Client: What is the target, and where does the binder sit?

Consultant: It is a CarD-like/TRCF domain-containing protein from Lachnospiraceae, possibly just one domain. An 80-residue helical minibinder sits against its strands and neighboring loops. All structures and binding outcomes here are computational estimates, and none has been measured.

Client: Here is the target: MFQKKQYIYSETQGVCRVDNIVTLKTKKRAPVQYYVLQSVFEPQQVSYIPVSGHKVELRELFSTEEAKRLDKSELAKKDYKIQDAVDFVLNREKGKDGTSN

And the starting binder, our first baseline: MSKAERVLMKVIKAARNGDGEGMEETFREAKKELNINQELFLEIMLDSSEDKMKKGELPYELYMILKDFFEKKLKEYLAQ

The two are predicted to dock like this:
């Protein structure tokens, strides 16, 4: 289970921060826990992803070694979210605020 | 206030002003900014609108406008 303030990778939204973990319910639905994710490179983008159903959508962020291997690779050229995450992990321009957890 | 709550307040304001285009624009912008299951999101909008009406925070006539709007969006989503 990912933690609040942790940086993770979303297959659809790229690198995100876990801003919160919330329980949502409606009159028609039992309570379900969700990660509330804010996109790092598009901060206005917020995602609500089920905690228990996320295995296809969410993964741990790339390691430094994986980021170096993916850097400017064909895969990263085809998918901007991958290069963005590489830039984040390698602490390029976007990491200047020092909140890289 | 959560992003979802901000969306509802914007839709209420547009509805109060008779601004149907404003309601549509607010919803389109929310879809771009919120990655959330749309059926869940619309259920939250419907539940919150009803709760505001029952608490006297939203006139019944305005509630009916919101209900019709969100139920239409739900039908459109489910028909995809």
């Amino acid at each position: 289970m990912f933690q609040k303030k942790q940086y993770i990778y979303s297959e659809t939204q790229g690198v995100c921060r876990v801003d919160n973990i919330v329980t949502l319910k409606t009159k028609k639905r039992a309570p379900v826990q969700y990660y509330v994710l804010q996109s790092v490179f598009e901060p206005q983008q917020v995602s609500y992803i089920p905690v228990s159903g996320h295995k296809v959508e969410l993964r741990e962020l790339f390691s430094t070694e994986e980021a170096k291997r993916l850097d400017k690779s064909e895969l990263a050229k085809k998918d901007y979210k991958i290069q963005d995450a590489v830039d984040f992990v390698l602490n390029r321009e976007k990491g200047k605020d020092g909140t890289s957890n | 206030m959560s992003k979802a709550e901000r969306v509802l307040m914007k839709v209420i304001k547009a509805a109060r002003n008779g601004d149907g285009e404003g309601m549509e624009e607010t919803f389109r912008e929310a879809k771009k900014e919120l990655n959330i299951n749309q059926e869940l999101f619309l259920e939250i909008m419907l539940d919150s609108s009803e709760d505001k009406m029952k608490k006297g925070e939203l006139p019944y006539e305005l509630y009916m406008i919101l209900k019709d709007f969100f139920e239409k969006k739900l039908k459109e989503y489910l028909a995809q």

Binder Glu33, in helix 2, rests against target Gln44 and shares a backbone hydrogen bond with Val46. If I introduce Glu33→Asn, does binding go down?

Consultant: No, predicted binding goes up, and this mutant becomes the baseline. Asn33 keeps the backbone bond and adds a hydrogen bond to target Gln45, which probably explains the gain.

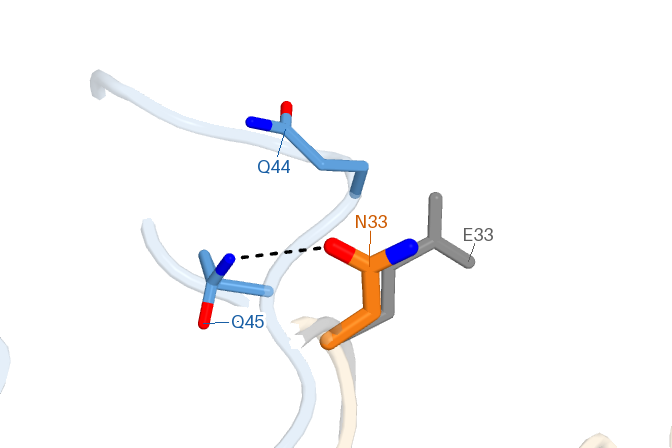
Glu33→Asn near target Gln44 and Gln45, with the old side chain gray, the new one orange and target residues blue. Throughout, dashed lines are the polar contacts of just the one model drawn; the discussion ignores those that don't recur across predictions.

Client: Binder Glu50, in helix 3, forms a salt bridge with target Lys27. True or false: Glu50→Trp would favor binding.

Consultant: False; it is predicted to disfavor binding, so Glu50 stays. Tryptophan only grazes Lys27, apparently too little to replace the charge pair.

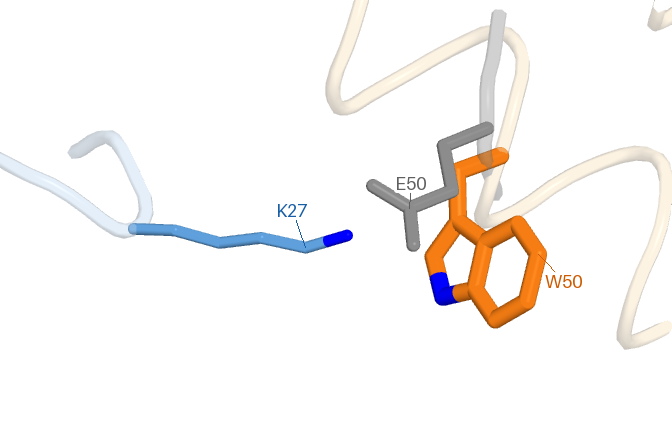
Glu50→Trp near target Lys27.

Client: Binder Lys3, in helix 1, touches target Val46. With Lys3→Pro, would binding get stronger?

Consultant: Yes, in the prediction, and Pro3 joins the baseline. It still touches Val46, so the contacts leave the gain unexplained.

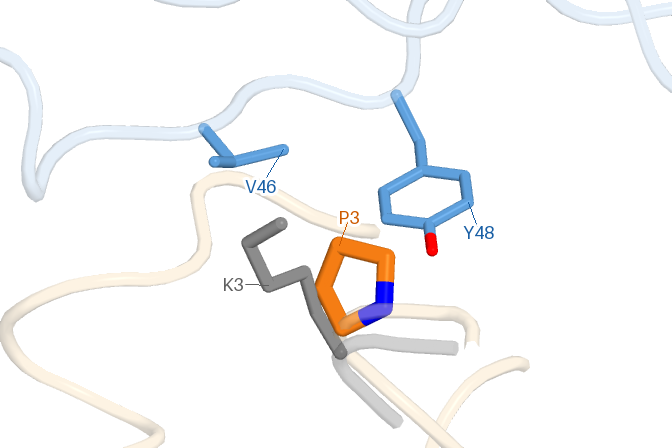
Lys3→Pro near target Val46 and Tyr48.

Client: Binder Leu40, in helix 3, nestles against target Arg29 and Tyr34. Should I expect Leu40→Tyr to boost binding?

Consultant: No, expect a steep decline, so Leu40 stays. Tyrosine meets the same partners, but its larger, polar-tipped ring may fit them poorly.

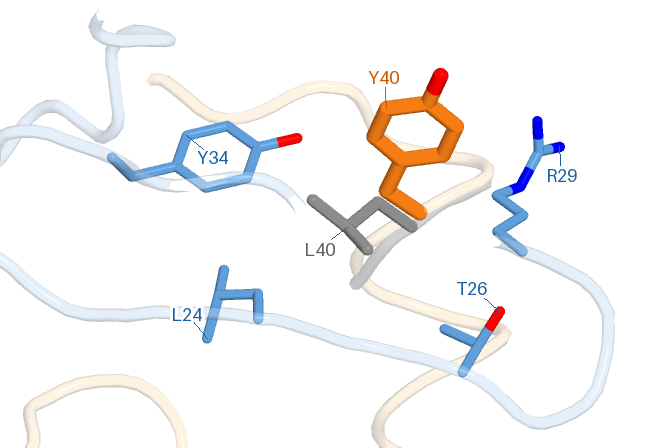
Leu40→Tyr among target Leu24, Thr26, Arg29 and Tyr34.

Client: Binder Phe27, in helix 2, has no lasting target contact. How does Phe27→Tyr alter the interaction?

Consultant: The modelled interaction is essentially unaltered, and Phe27 stays. The added hydroxyl finds no steady partner on the target.

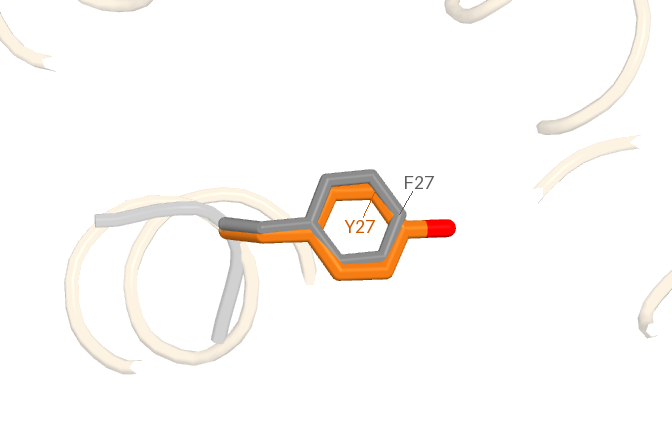
Phe27→Tyr, with no target residue close enough to draw.

Client: In the baseline, binder Asn33 touches target Gln44 and hydrogen-bonds to Gln45 and the Val46 backbone. If I introduce Asn33→Glu, does binding go down?

Consultant: Yes, predicted binding drops, so Asn33 stays. Glutamate keeps the other contacts but loses the Gln45 bond, supporting the idea that this bond matters.

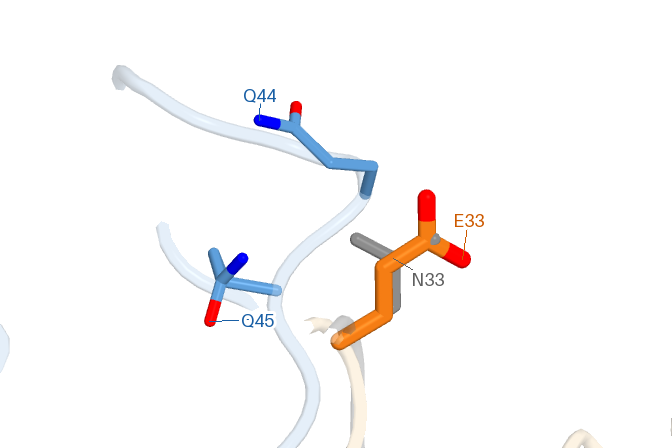
Asn33→Glu near target Gln44 and Gln45.

Client: Binder Glu43, in helix 3, lies against target Thr26, Lys28 and Arg29, with a hydrogen bond to Thr26 and a salt bridge to Arg29. True or false: Glu43→Gln would favor binding.

Consultant: False; predicted binding is far weaker, and Glu43 stays. Glutamine merely leans on Thr26. Since it is similar in size, losing the charge and polar bonds is the likely cause.

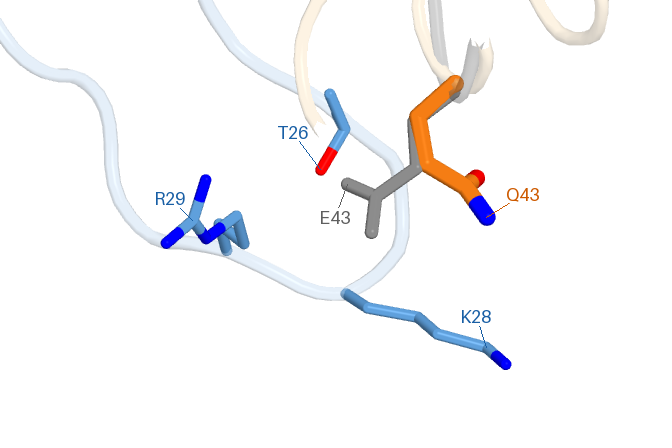
Glu43→Gln near target Thr26, Lys28 and Arg29.

Client: Back to binder Leu40, against target Arg29 and Tyr34. With Leu40→Trp, would binding get stronger?

Consultant: No, it is predicted to weaken greatly, so leucine remains. Tryptophan reaches target Leu24, Lys25, Thr26, Arg29 and Val32 and hydrogen-bonds to Tyr34. Binder Glu39 gains packing against Arg29, while binder Glu43 loses touch with target Lys28. Like tyrosine, it may be too bulky here, despite the extra contacts.

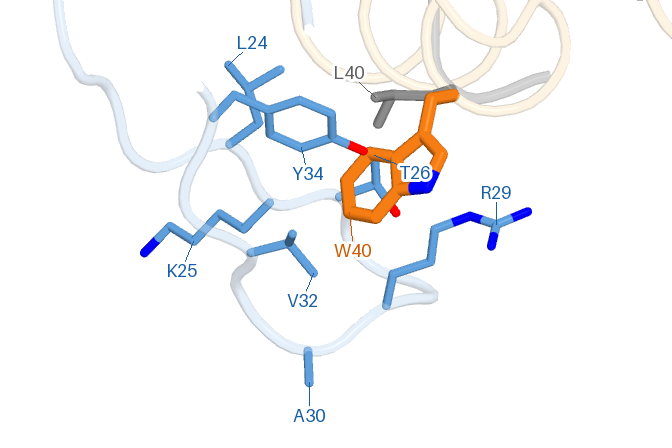
Leu40→Trp among target Leu24, Lys25, Thr26, Arg29, Val32 and Tyr34.

Client: And binder Glu43, bonded to target Thr26 and Arg29? Should I expect Glu43→His to boost binding?

Consultant: No, expect a large decline; glutamate remains. This mutant cannot be placed reliably on the target, so its contacts are unknown. Like glutamine, histidine lacks the negative charge that seems needed.

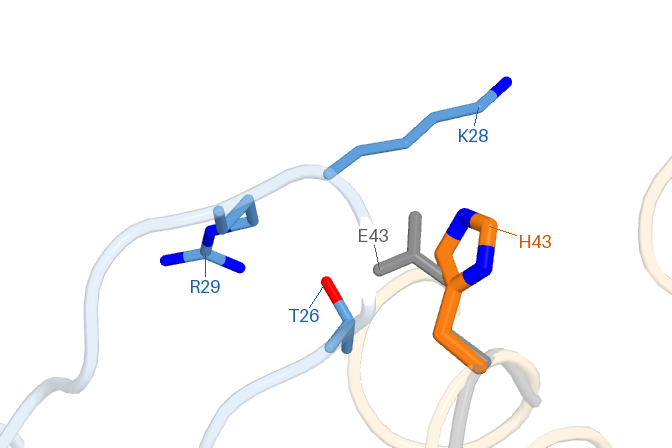
Glu43→His with target Thr26, Lys28 and Arg29.

Client: The binder's own Thr26, in helix 2, makes no stable target contact. How does Thr26→Val alter the interaction?

Consultant: It leaves the predicted interaction much the same, so threonine stays. Valine does not engage the target either.

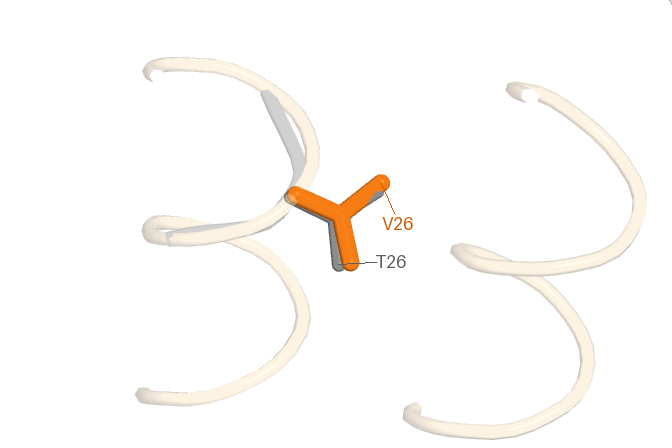
Binder Thr26→Val, with no target residue near enough to show.

Client: Binder Ile36, in the loop between helices 2 and 3, rests on target Tyr48. If I introduce Ile36→Leu, does binding go down?

Consultant: Yes, computed binding drops, and Ile36 stays. Leucine also touches Tyr48, so the contacts give no explanation; isoleucine's branching may suit the loop better.

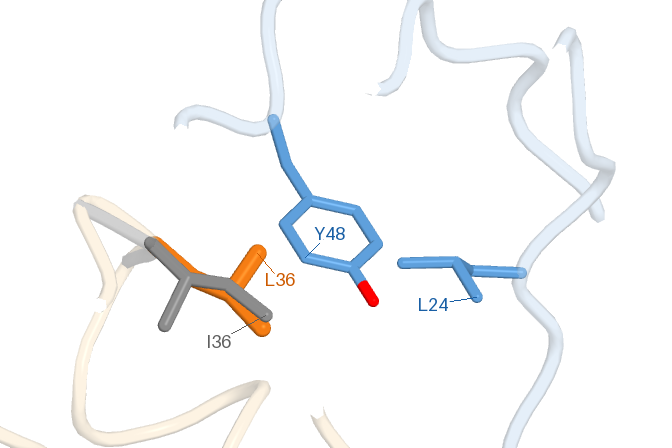
Ile36→Leu near target Leu24 and Tyr48.

Client: Binder Asp47, in helix 3, touches target Thr26 and Lys27 and hydrogen-bonds to the latter's backbone. True or false: Asp47→Glu would favor binding.

Consultant: False; predicted binding is about the same, and Asp47 stays. Glutamate makes the same contacts, suggesting that either acid can reach.

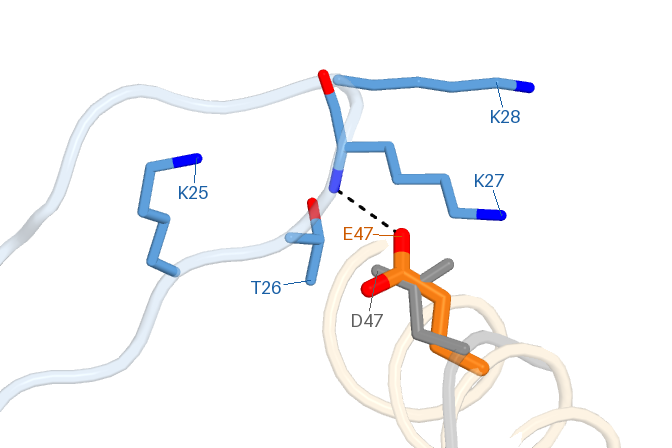
Asp47→Glu near target Lys25, Thr26, Lys27 and Lys28.

Client: Binder Ser49, in helix 3, has no regular target partner. With Ser49→Val, would binding get stronger?

Consultant: No, it is expected to stay about level, so serine remains. Valine likewise finds no partner.

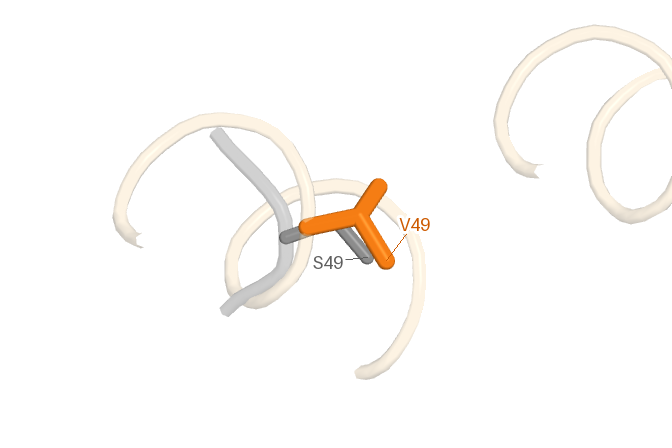
Ser49→Val, with no target residue within drawing range.

Client: Binder Asn35, in the loop, makes backbone hydrogen bonds with target Val46 and Tyr48, and both touches and hydrogen-bonds to Ser47. Should I expect Asn35→Gly to boost binding?

Consultant: No, expect a sharp decline, so Asn35 stays. The backbone bonds survive, but the Ser47 contacts vanish. Glycine may also make the loop too flexible.

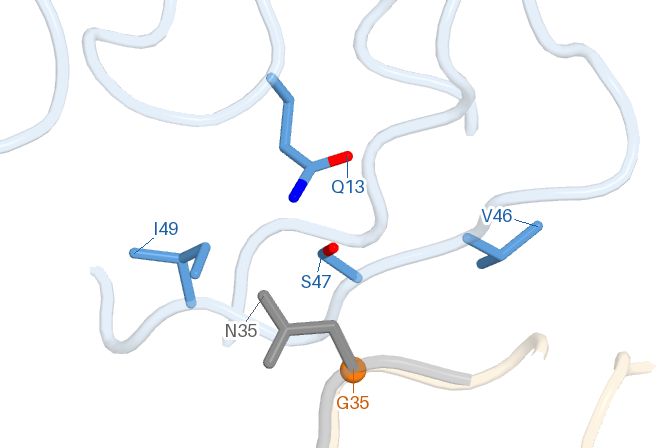
Asn35→Gly near target Gln13, Val46, Ser47 and Ile49.

Client: Binder Lys52, in helix 3, has no persistent target contact. How does Lys52→Arg alter the interaction?

Consultant: The computed interaction is about unchanged, and lysine stays. Arginine preserves the charge and also makes no lasting contact.

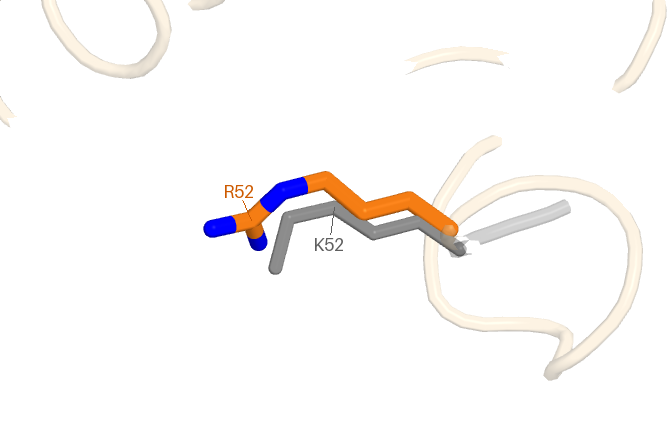
Lys52→Arg, with no target residue close enough to appear.

Client: Return to binder Asn35, lying along target Val46, Ser47 and Tyr48. If I introduce Asn35→Tyr, does binding go down?

Consultant: Yes, predicted binding drops, so asparagine remains. Tyrosine keeps the backbone bonds and lies against target Ser47 and Ile49, but loses the Ser47 hydrogen bond. Its packing may explain why it fares less badly than glycine.

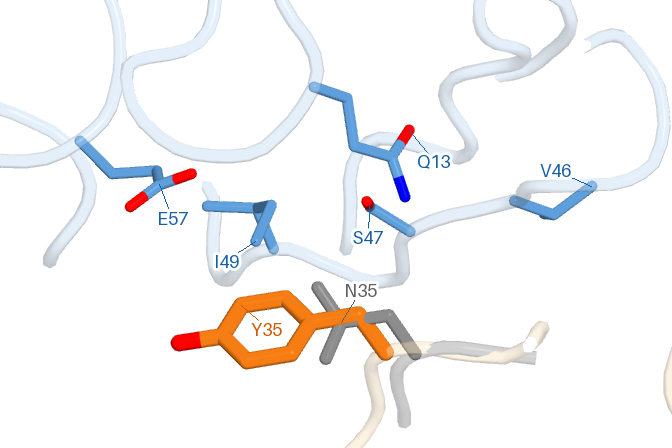
Asn35→Tyr near target Gln13, Val46, Ser47, Ile49 and Glu57.

Client: Binder Ala4, in helix 1, just brushes target Tyr48. True or false: Ala4→Leu would favor binding.

Consultant: True, by prediction, and Leu4 joins the baseline. It settles against target Leu24 and Tyr48, probably covering hydrophobic surface that alanine hardly reaches.

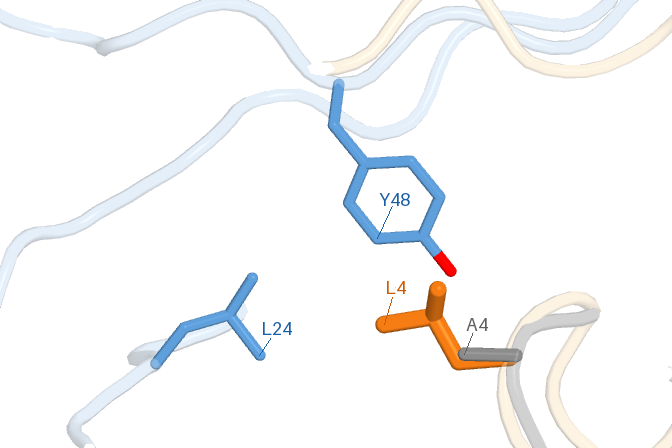
Ala4→Leu near target Leu24 and Tyr48.

Client: Binder Leu4 now touches target Leu24 and Tyr48. With Leu4→Trp, would binding get stronger?

Consultant: No, modelled binding holds about steady, so Leu4 stays. Tryptophan keeps Tyr48 but loses Leu24; its broad ring may make up the difference.

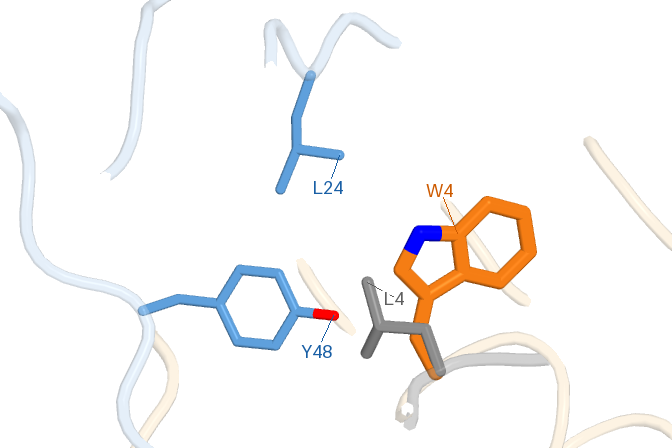
Leu4→Trp near target Leu24 and Tyr48.

Client: Which design comes out best overall?

Consultant: The one carrying Lys3→Pro, Ala4→Leu and Glu33→Asn. It is predicted to bind far better than the start, with a confidently modelled interface.

Its sequence is: MSPLERVLMKVIKAARNGDGEGMEETFREAKKNLNINQELFLEIMLDSSEDKMKKGELPYELYMILKDFFEKKLKEYLAQ

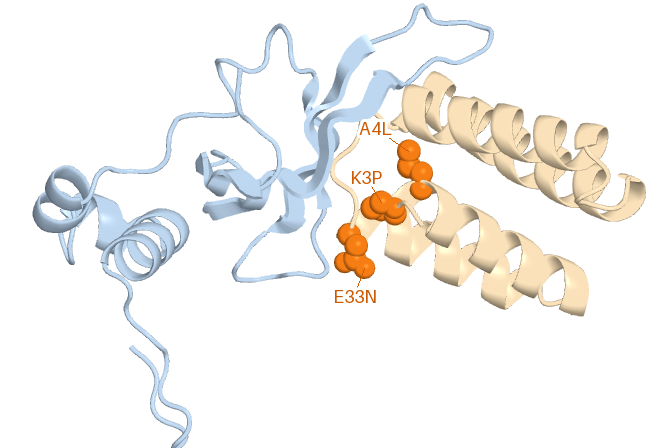
The final complex, with the target pale blue, the binder pale orange and side chains that differ from the start as orange spheres.

Client: So what does this target want from a binder?

Consultant: Along the target strand from Val46 to Tyr48, the predictions favor backbone pairing through binder positions 33 and 35, with asparagines that also hydrogen-bond to target Gln45 and Ser47. Beside that strand they favor nonpolar binder residues: proline at 3, isoleucine at 36, and leucine or tryptophan rather than alanine at 4.

Facing the target's positively charged loop, Thr26 to Arg29, they favor acids on binder helix 3: glutamate at 43 above all, glutamate at 50, and either acid at 47. Binder position 40 does best with leucine against target Arg29 and Tyr34.

They argue against large aromatics at 40, removing the acids at 43 or 50, and glycine or tyrosine at 35. The substitutions at binder positions 26, 27, 49 and 52, which lack steady target contacts, bring no predicted benefit.